Reshaping a minibinder for a MarR-type protein

The target is an HTH marR-type domain-containing protein from Betaproteobacteria.

Target sequence: MPAKTTSQPPQDSKKDASGPSAKNPHADLLGFFYPIHYRIGMELENRMCQGRISRQQAAILWLIESEVGADGWMRRRVIEQLLGSWFETSNSQVSQLLRELARPPLSLVVQMENPASGREKVVALTPEGKAFFQSMIDAGLEFFSSTLSHVSDEEMRWGVKFLALAFGPPAVDDHGKRNTPALRKPPGRLAK

Starting binder sequence: GMTPEQLEDAKDDLDDAADDIFDNLEDGGEGYNMTPEENIADVISFQSSKYSEANVAEGMELVELLREAAEQLSPEEFAEYLKALAEILAAELQ

Structure prediction before any mutation:
Amino acid sequence: MPAKTTSQPPQDSKKDASGPSAKNPHADLLGFFYPIHYRIGMELENRMCQGRISRQQAAILWLIESEVGADGWMRRRVIEQLLGSWFETSNSQVSQLLRELARPPLSLVVQMENPASGREKVVALTPEGKAFFQSMIDAGLEFFSSTLSHVSDEEMRWGVKFLALAFGPPAVDDHGKRNTPALRKPPGRLAK
Amino acid sequence: GMTPEQLEDAKDDLDDAADDIFDNLEDGGEGYNMTPEENIADVISFQSSKYSEANVAEGMELVELLREAAEQLSPEEFAEYLKALAEILAAELQ
Repeated sequence: MPAKTTSQPPQDSKKDASGPSAKNPHADLLGFFYPIHYRIGMELENRMCQGRISRQQAAILWLIESEVGADGWMRRRVIEQLLGSWFETSNSQVSQLLRELARPPLSLVVQMENPASGREKVVALTPEGKAFFQSMIDAGLEFFSSTLSHVSDEEMRWGVKFLALAFGPPAVDDHGKRNTPALRKPPGRLAK
Repeated sequence: GMTPEQLEDAKDDLDDAADDIFDNLEDGGEGYNMTPEENIADVISFQSSKYSEANVAEGMELVELLREAAEQLSPEEFAEYLKALAEILAAELQ
């Protein structure tokens, strides 16, 4: 006679008699990976790209706008570091993406030498680049308003509260500056 | 041969790569995502894949020059060599 029932661990793991059929909130969240990443995240990025730039280039524009301070520019090495982390993009590929953004017809960025360094390259948005970034924001807002039109403003606020709680400041070691939440923060323009 | 657009891209690629290598060397690598030697390998790999995908025989000659230089030159000397090559390519665009 095979030991069909006594050799299997009981589903009662001292947690709850309903353990195997009970919903695990972590498992439920994992179950949303596919729609969050592929149906919402990728579609949102695609809409923000507007058929004119790549997703990597959109990330570059977002980084520049969110990172720049009073000087209005960002170090190219930081862009290389973050894109390498997020997209597995080589430094040569980042340099090409930046040149494409700088050339007509795009003309969305300008590269220049750091005034303090002489050899370090820095990147800033042109007036056209700032305007394009605003159009990316407008497209993203339009995407959410149309795609989530069945979700009330209050339910949206609950979702935003959850995301803020769940994905607040990342755990960062000395190597992990590339995990900055800059891409997750709305620009100050959205906040008015 | 290489088209004017390919020559300009190559010129810009080599100029940017040299700047990255110099920047990496000056900061002792702080905040940089690869070593100077990895920078060199990245430059060569990028040029090689670009011209092999496009079947550009003259571009592959450039790649061989870069490989030979990488075997013989320090990273600083290699970055200087990239600047010199970029100037040559710029002259061909004239």

All structures and binding changes here come from a computer model's assessment of predicted interfaces, and none is measured.

Problem: What does the swap D20N, in helix 1 of the starting binder, do?

Solution: Predicted affinity rises. Binder D20 forms a salt bridge with target R76 but also sits near the negative charge of target E80. Neutral N20 gives up the bridge and hydrogen-bonds to E80, so relief of repulsion probably outweighs the loss. Nearby, binder Y32 shifts its hydrogen bond from target E80 to R77, binder N33 settles against E80, and binder N39 bonds to target N91. This mutant becomes the current lead.

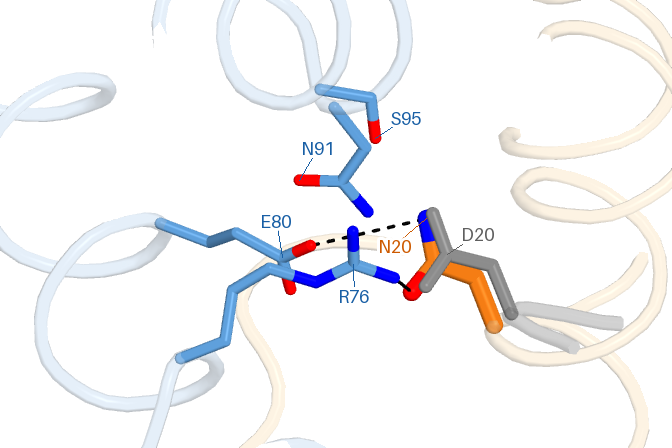
D20N beside target R76, E80, N91 and S95, with the old side chain gray, the new one orange and target residues blue. The close-ups each come from a single predicted structure, whose polar contacts are dashed; the text counts only contacts that most of the models share.

Problem: How does the current lead respond to E26D, which shortens an acid in helix 1?

Solution: Computed binding holds about steady. Binder E26 only grazes target R119, whereas D26 makes a salt bridge with it. The new pairing brings no clear benefit, and E26 stays.

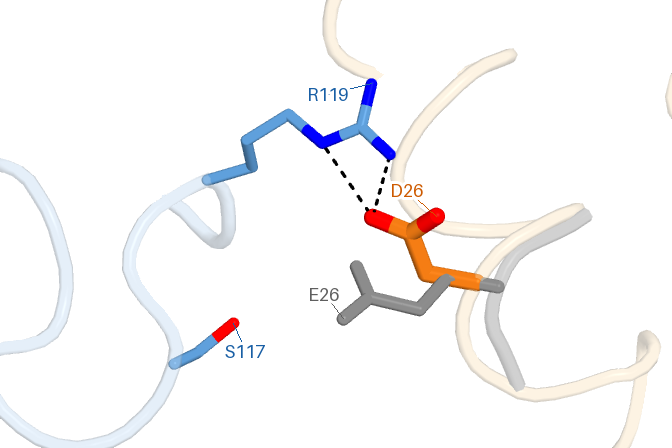
E26D with target S117 and R119.

Problem: What follows from D19W/D23E/N39T, which alters helices 1 and 2?

Solution: The mutant is a poorer predicted binder. Binder D19 pairs with target K121, while W19 replaces that salt bridge with broad contact across target E113 and G118 through K121. Binder E23 reaches the K121 backbone, but T39 loses the hydrogen bond that N39 makes to target N91. Added surface may not repay the lost polar contacts, though no swap can be blamed alone. None is kept.

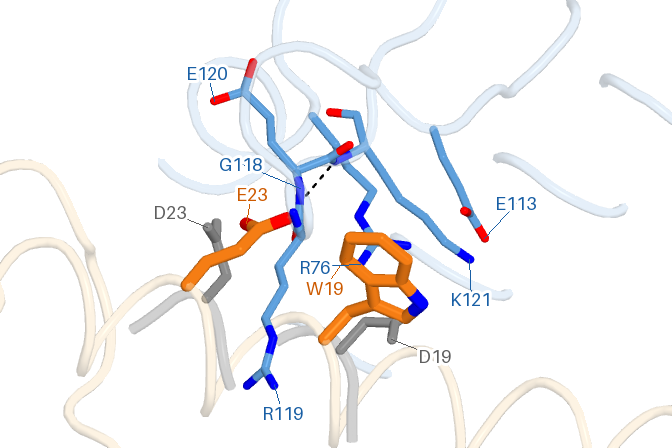
D19W/D23E among target E113, G118, R119, E120 and K121.

Problem: Y32F removes a hydroxyl from the binder's loop. What is the effect?

Solution: Predicted affinity is essentially unchanged. F32 cannot make the tyrosine's hydrogen bond to target R77, but its ring still lies against that arginine, and its backbone bonds to target R189. The hydroxyl appears dispensable. The current lead retains Y32.

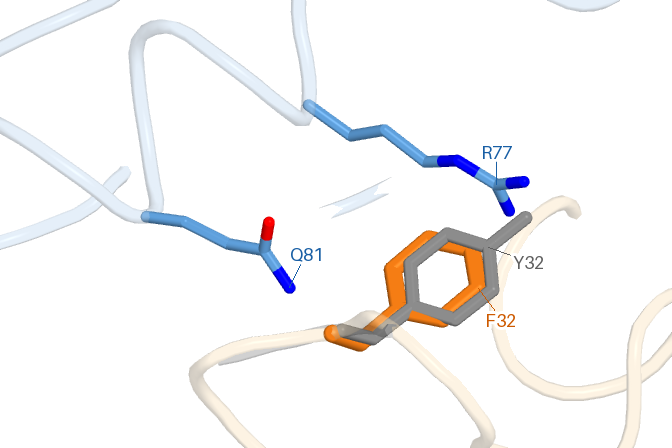
Y32F next to target R77 and Q81.

Problem: How does D9T/D12E/F46M, spanning helices 1 and 2, compare with the current lead?

Solution: Computed binding goes down. Binder T9 loses the salt bridge from D9 to target R103, although E12 keeps its own bridge there and adds one to target R99. Binder F46 covers target S92, Q93 and Q96, while the flexible M46 misses Q93. Either loss could contribute, and the mutant is set aside.

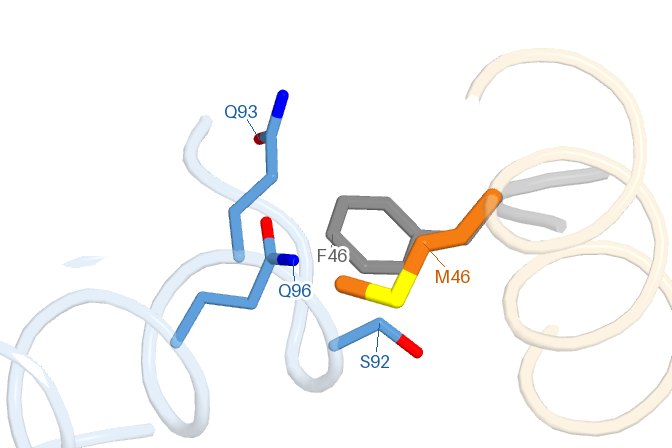
F46M facing target S92, Q93 and Q96.

Problem: What happens when N33L puts a hydrophobic side chain in the loop?

Solution: Predicted affinity falls, so N33 stays. The binder's asparagine rests against target E80 and Q81 and hydrogen-bonds to target N91. Leucine cannot form that bond and leans toward target R77 and Q81, while binder Y32 loses its hold on R77. The amide seems to help arrange the loop as well as contact the target.

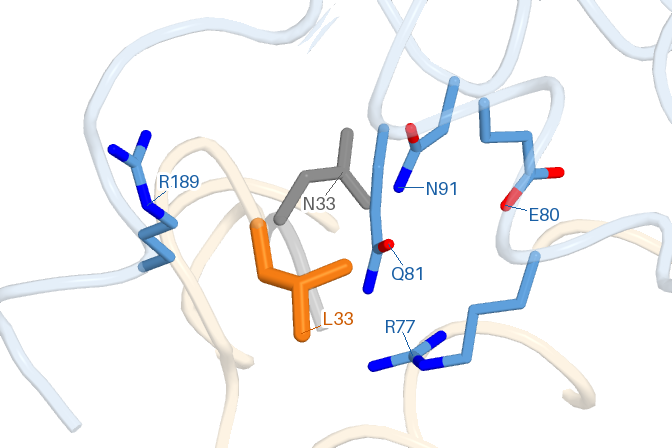
N33L with target R77, E80, Q81 and N91.

Problem: What does an aromatic ring do in helix 1, as D12Y?

Solution: This mutant is expected to be a much weaker binder and is dropped. Binder D12 lies against target R99 and forms a salt bridge with target R103. With tyrosine, the complex cannot be modelled reliably, so its contacts are unknown. The bulky ring may fit poorly beside these arginines.

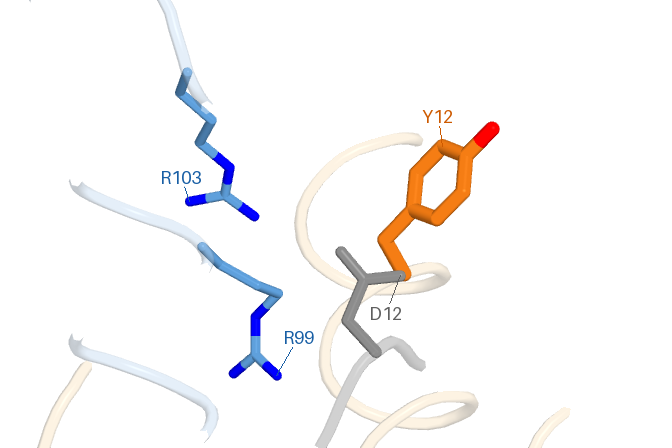
D12Y laid onto the earlier design's pose, near target R99 and R103.

Problem: How does the binder fare with D42I in helix 2?

Solution: Computed binding goes down sharply. Binder D42 hydrogen-bonds to target S90 and S92, including the S92 backbone. Isoleucine's side chain can accept none of these bonds, a likely reason that no dependable binding arrangement emerges. D42 remains.

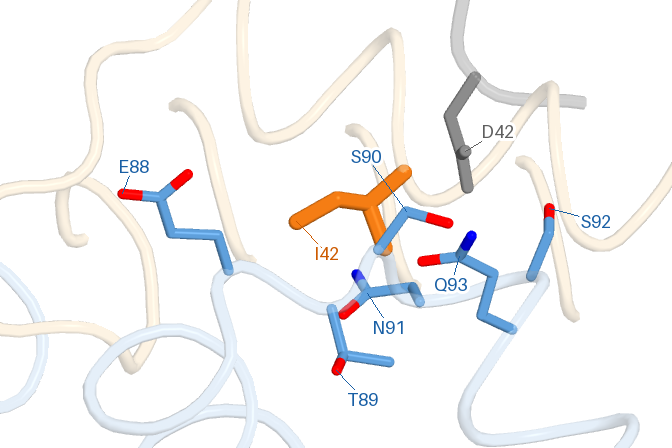
D42I placed on the earlier design's pose, beside target S90, N91 and S92.

Problem: Returning to position 20 in helix 1, what does N20L do?

Solution: Predicted affinity stays about level. Binder L20 trades the hydrogen bond to target E80 for packing against E80 and target N91. Since an amide and a hydrocarbon serve about equally, the earlier gain probably comes from removing the negative charge. N20 is retained.

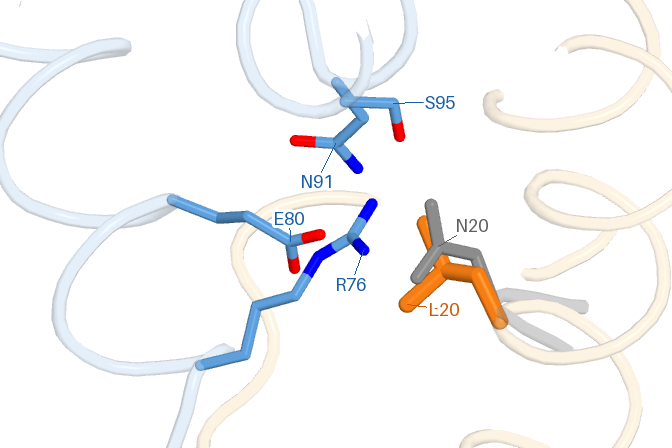
N20L with target R76, E80, N91 and S95.

Problem: G31N gives a loop glycine a side chain. How does the mutant compare?

Solution: It is a comparable predicted binder. The backbone of binder G31 hydrogen-bonds to target Q81, whereas N31 only brushes target R77 and Q81. Binder D12 also loses its bridge to target R103, and binder N33 its contact with target E80. The contacts do not explain why these losses cost so little. G31 stays.

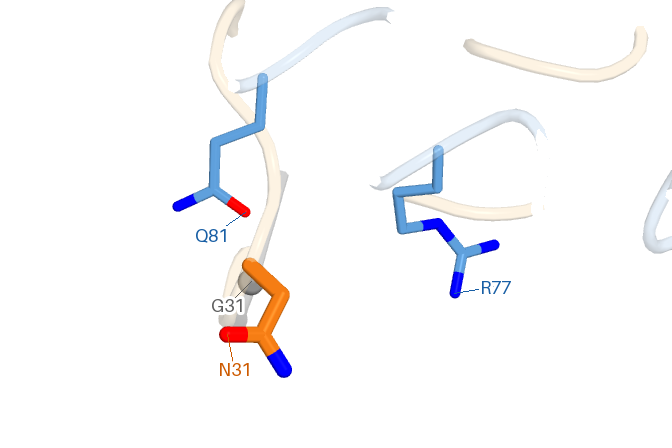
G31N near target R77 and Q81.

Problem: What is the result of D12S/D19Y/E26P, all in helix 1?

Solution: Predicted affinity falls steeply, and the mutant has no trustworthy placement on the target. The swaps remove the binder acids that pair with target R103 and K121, and proline may distort the helix. Their separate effects are unknown, and none is carried forward.

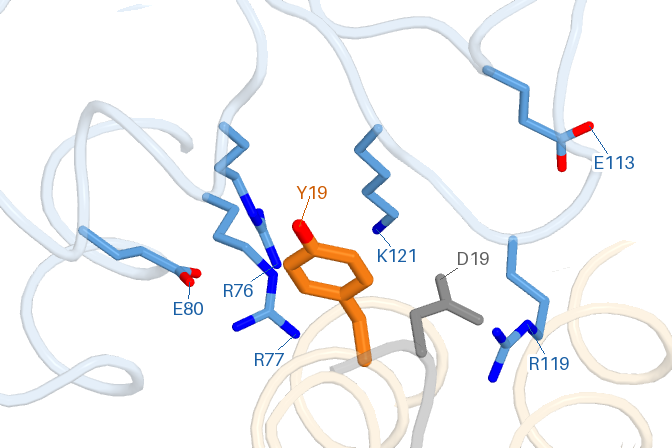
D19Y among target R76, E113, R119 and K121.

Problem: D13A/F22V/Y32S trims side chains in helix 1 and the loop. What follows?

Solution: The mutant is expected to be a weaker binder. Binder A13 loses the salt bridge to target R99, and V22 scarcely reaches target R119, where F22 rests. Binder S32 gives up the tyrosine's contacts with target R77, though its backbone bonds to target R189. Lost charge pairing and lost ring contact are both plausible causes. The current lead stands.

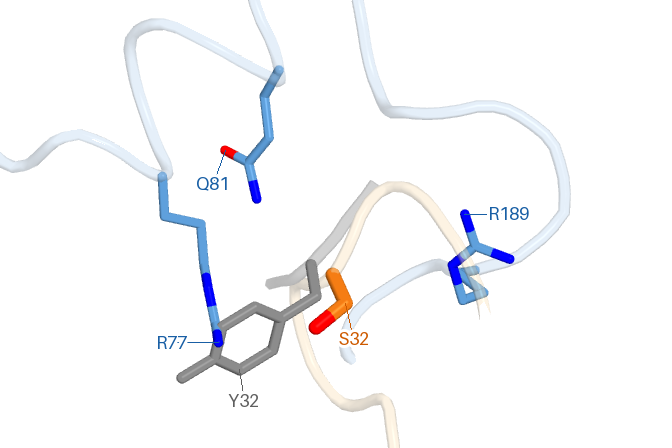
Y32S with target R77, Q81 and R189.

Problem: How does D13K/D16Q/N20L in helix 1 affect the design?

Solution: Computed binding goes far down, with no reliable complex to inspect. In the current lead, D13 pairs with target R99, and D16 with target R76, R99 and K121. Reversing one charge and neutralizing the other probably suits this basic patch badly, especially as N20L alone changes little. The mutant is discarded.

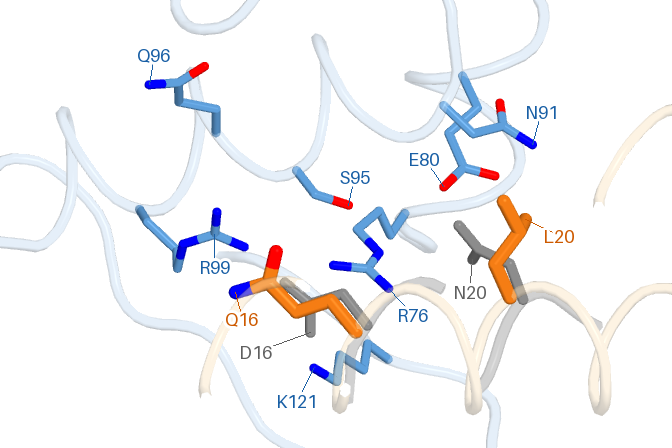
D16Q/N20L overlaid on the earlier design's pose, with target R76, E80, R99 and K121.

Problem: What comes of N33Q/M34R/D42E, in the loop and helix 2?

Solution: Predicted affinity falls. Binder Q33 keeps none of the asparagine's steady contacts, and R34 only skims target S90 and N91, where M34 fits closely. Binder E42 still hydrogen-bonds to target S90 and S92 but misses the S92 backbone. Bridges from binder D9 to target R103 and binder D16 to target K121 also vanish. Longer side chains may fit this region poorly as a group, and they are not kept.

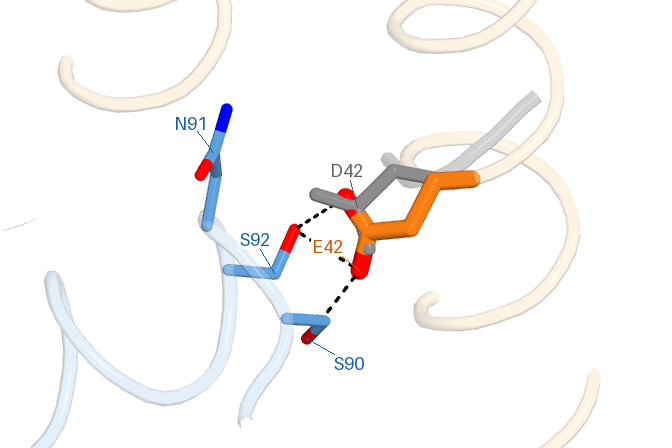
D42E facing target S90, N91 and S92.

Problem: Where does D19L/N20L/E30D, in helix 1 and the loop, leave the binder?

Solution: It is a far poorer predicted binder, and its position on the target is uncertain. N20L is tolerated alone and binder E30 hardly meets target R77, so suspicion falls on losing the bridge from binder D19 to target K121. That swap is not isolated, however. The current lead is unchanged.

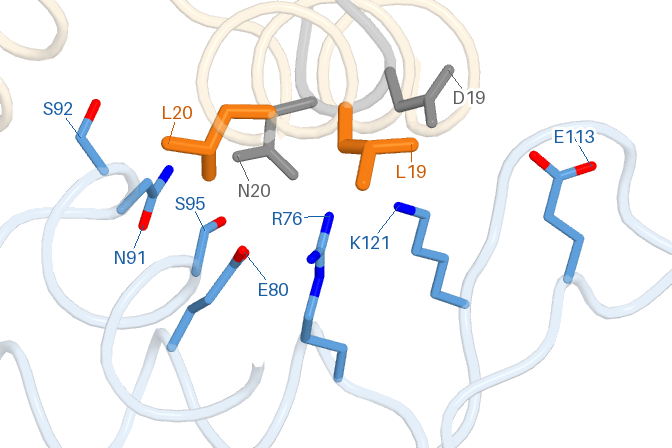
D19L/N20L set onto the earlier design's pose, near target R76, E80, N91 and K121.

Problem: What does D12Q/F22S/E30D, also in helix 1 and the loop, do?

Solution: Computed binding goes up. Binder Q12 still lies against target R99 but loses the bridge to target R103, and neither S22 nor D30 holds a steady target contact. Elsewhere, binder D16 gains a hydrogen bond to target S95, and binder D23 and D27 gain salt bridges to target R119. Removing the F22 ring may free R119 to meet these acids, although credit cannot go to one swap. This mutant becomes the current lead.

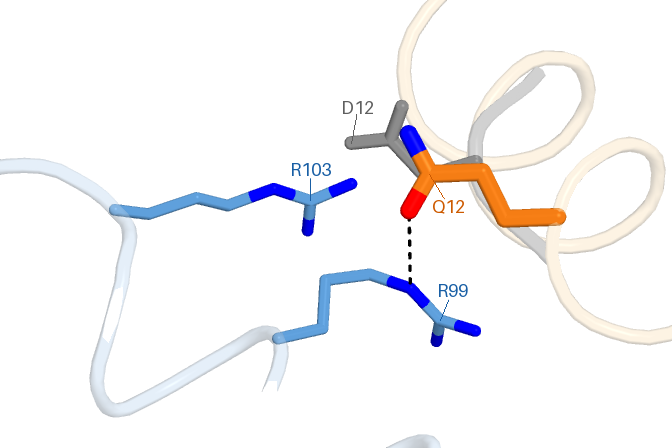
D12Q beside target R99 and R103.

Problem: How does this current lead respond to Y32H/M34E/N39E, in the loop and helix 2?

Solution: Predicted affinity falls greatly, and the swaps are dropped. Binder H32 preserves the contacts with target R77, and binder E34 and E39 both hydrogen-bond to target N91. Binder M34's packing against target S90 is gone, as are the links from binder D16 to target S95 and binder D23 to target R119. These changes hardly explain so large a fall. Partly burying new acids against a neutral surface may be costly.

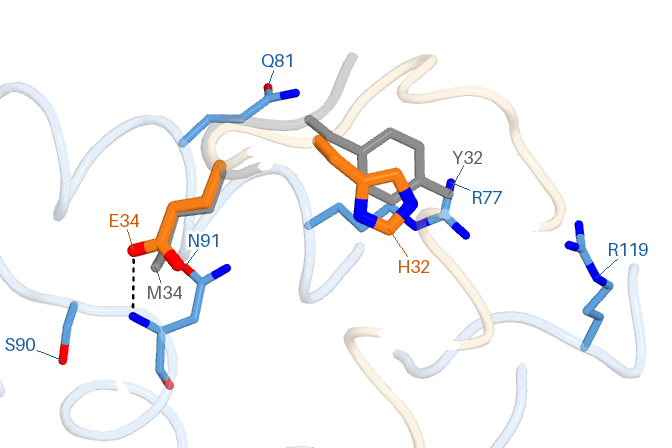
Y32H/M34E with target R77, Q81, S90 and N91.

Problem: What does E26D do in helix 1 now that the binder carries S22?

Solution: Computed binding shows little change. Here binder E26 forms the salt bridge with target R119, and the shorter D26 barely reaches it. This reverses the earlier contact pattern with the same outcome, suggesting that this bridge matters little. E26 stays.

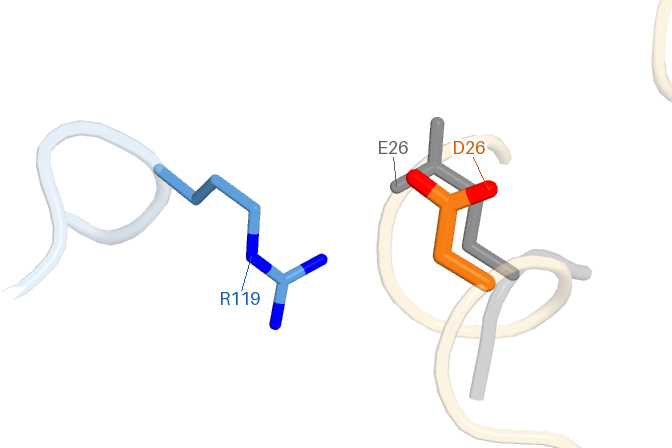
E26D next to target R119.

The best design overall carries D12Q/D20N/F22S/E30D. It is expected to be a much stronger binder than the start, and its interface is predicted with confidence.

Final binder sequence: GMTPEQLEDAKQDLDDAADNISDNLEDGGDGYNMTPEENIADVISFQSSKYSEANVAEGMELVELLREAAEQLSPEEFAEYLKALAEILAAELQ

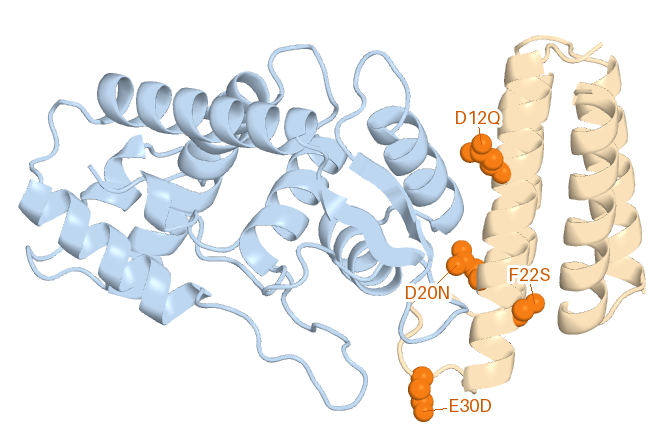
The whole final complex, with the target pale blue, the binder pale orange and side chains that differ from the start as orange spheres.

The predictions favor an acidic helix 1 facing the target's basic residues. Binder D9 meets target R103, D13 meets R99, D16 meets R76 and K121, D23 meets R77 and R119, and D27 meets R119. Binder D19 also seems worth keeping: every mutant replacing it has lower predicted affinity, though always alongside other swaps, and its bridge is not among the final contacts. Position 20, near target E80, is best left neutral. Glutamine at 12 and serine at 22 are favored as part of a set with D30, while position 26 accepts either acid.

In the binder's loop and helix 2, the predictions favor an aromatic ring at 32 against target R77, asparagine at 33 for target N91, and aspartate at 42 for target S90 and S92. Binder M34 and N39 at target N91, and binder F46 over target S92, Q93 and Q96, complete the interface, with support only from combined swaps. The predictions argue against tyrosine at 12, hydrophobic replacements at 33 or 42, stripping the acids from 13 and 16 together, and, more tentatively, adding acids at 34 and 39.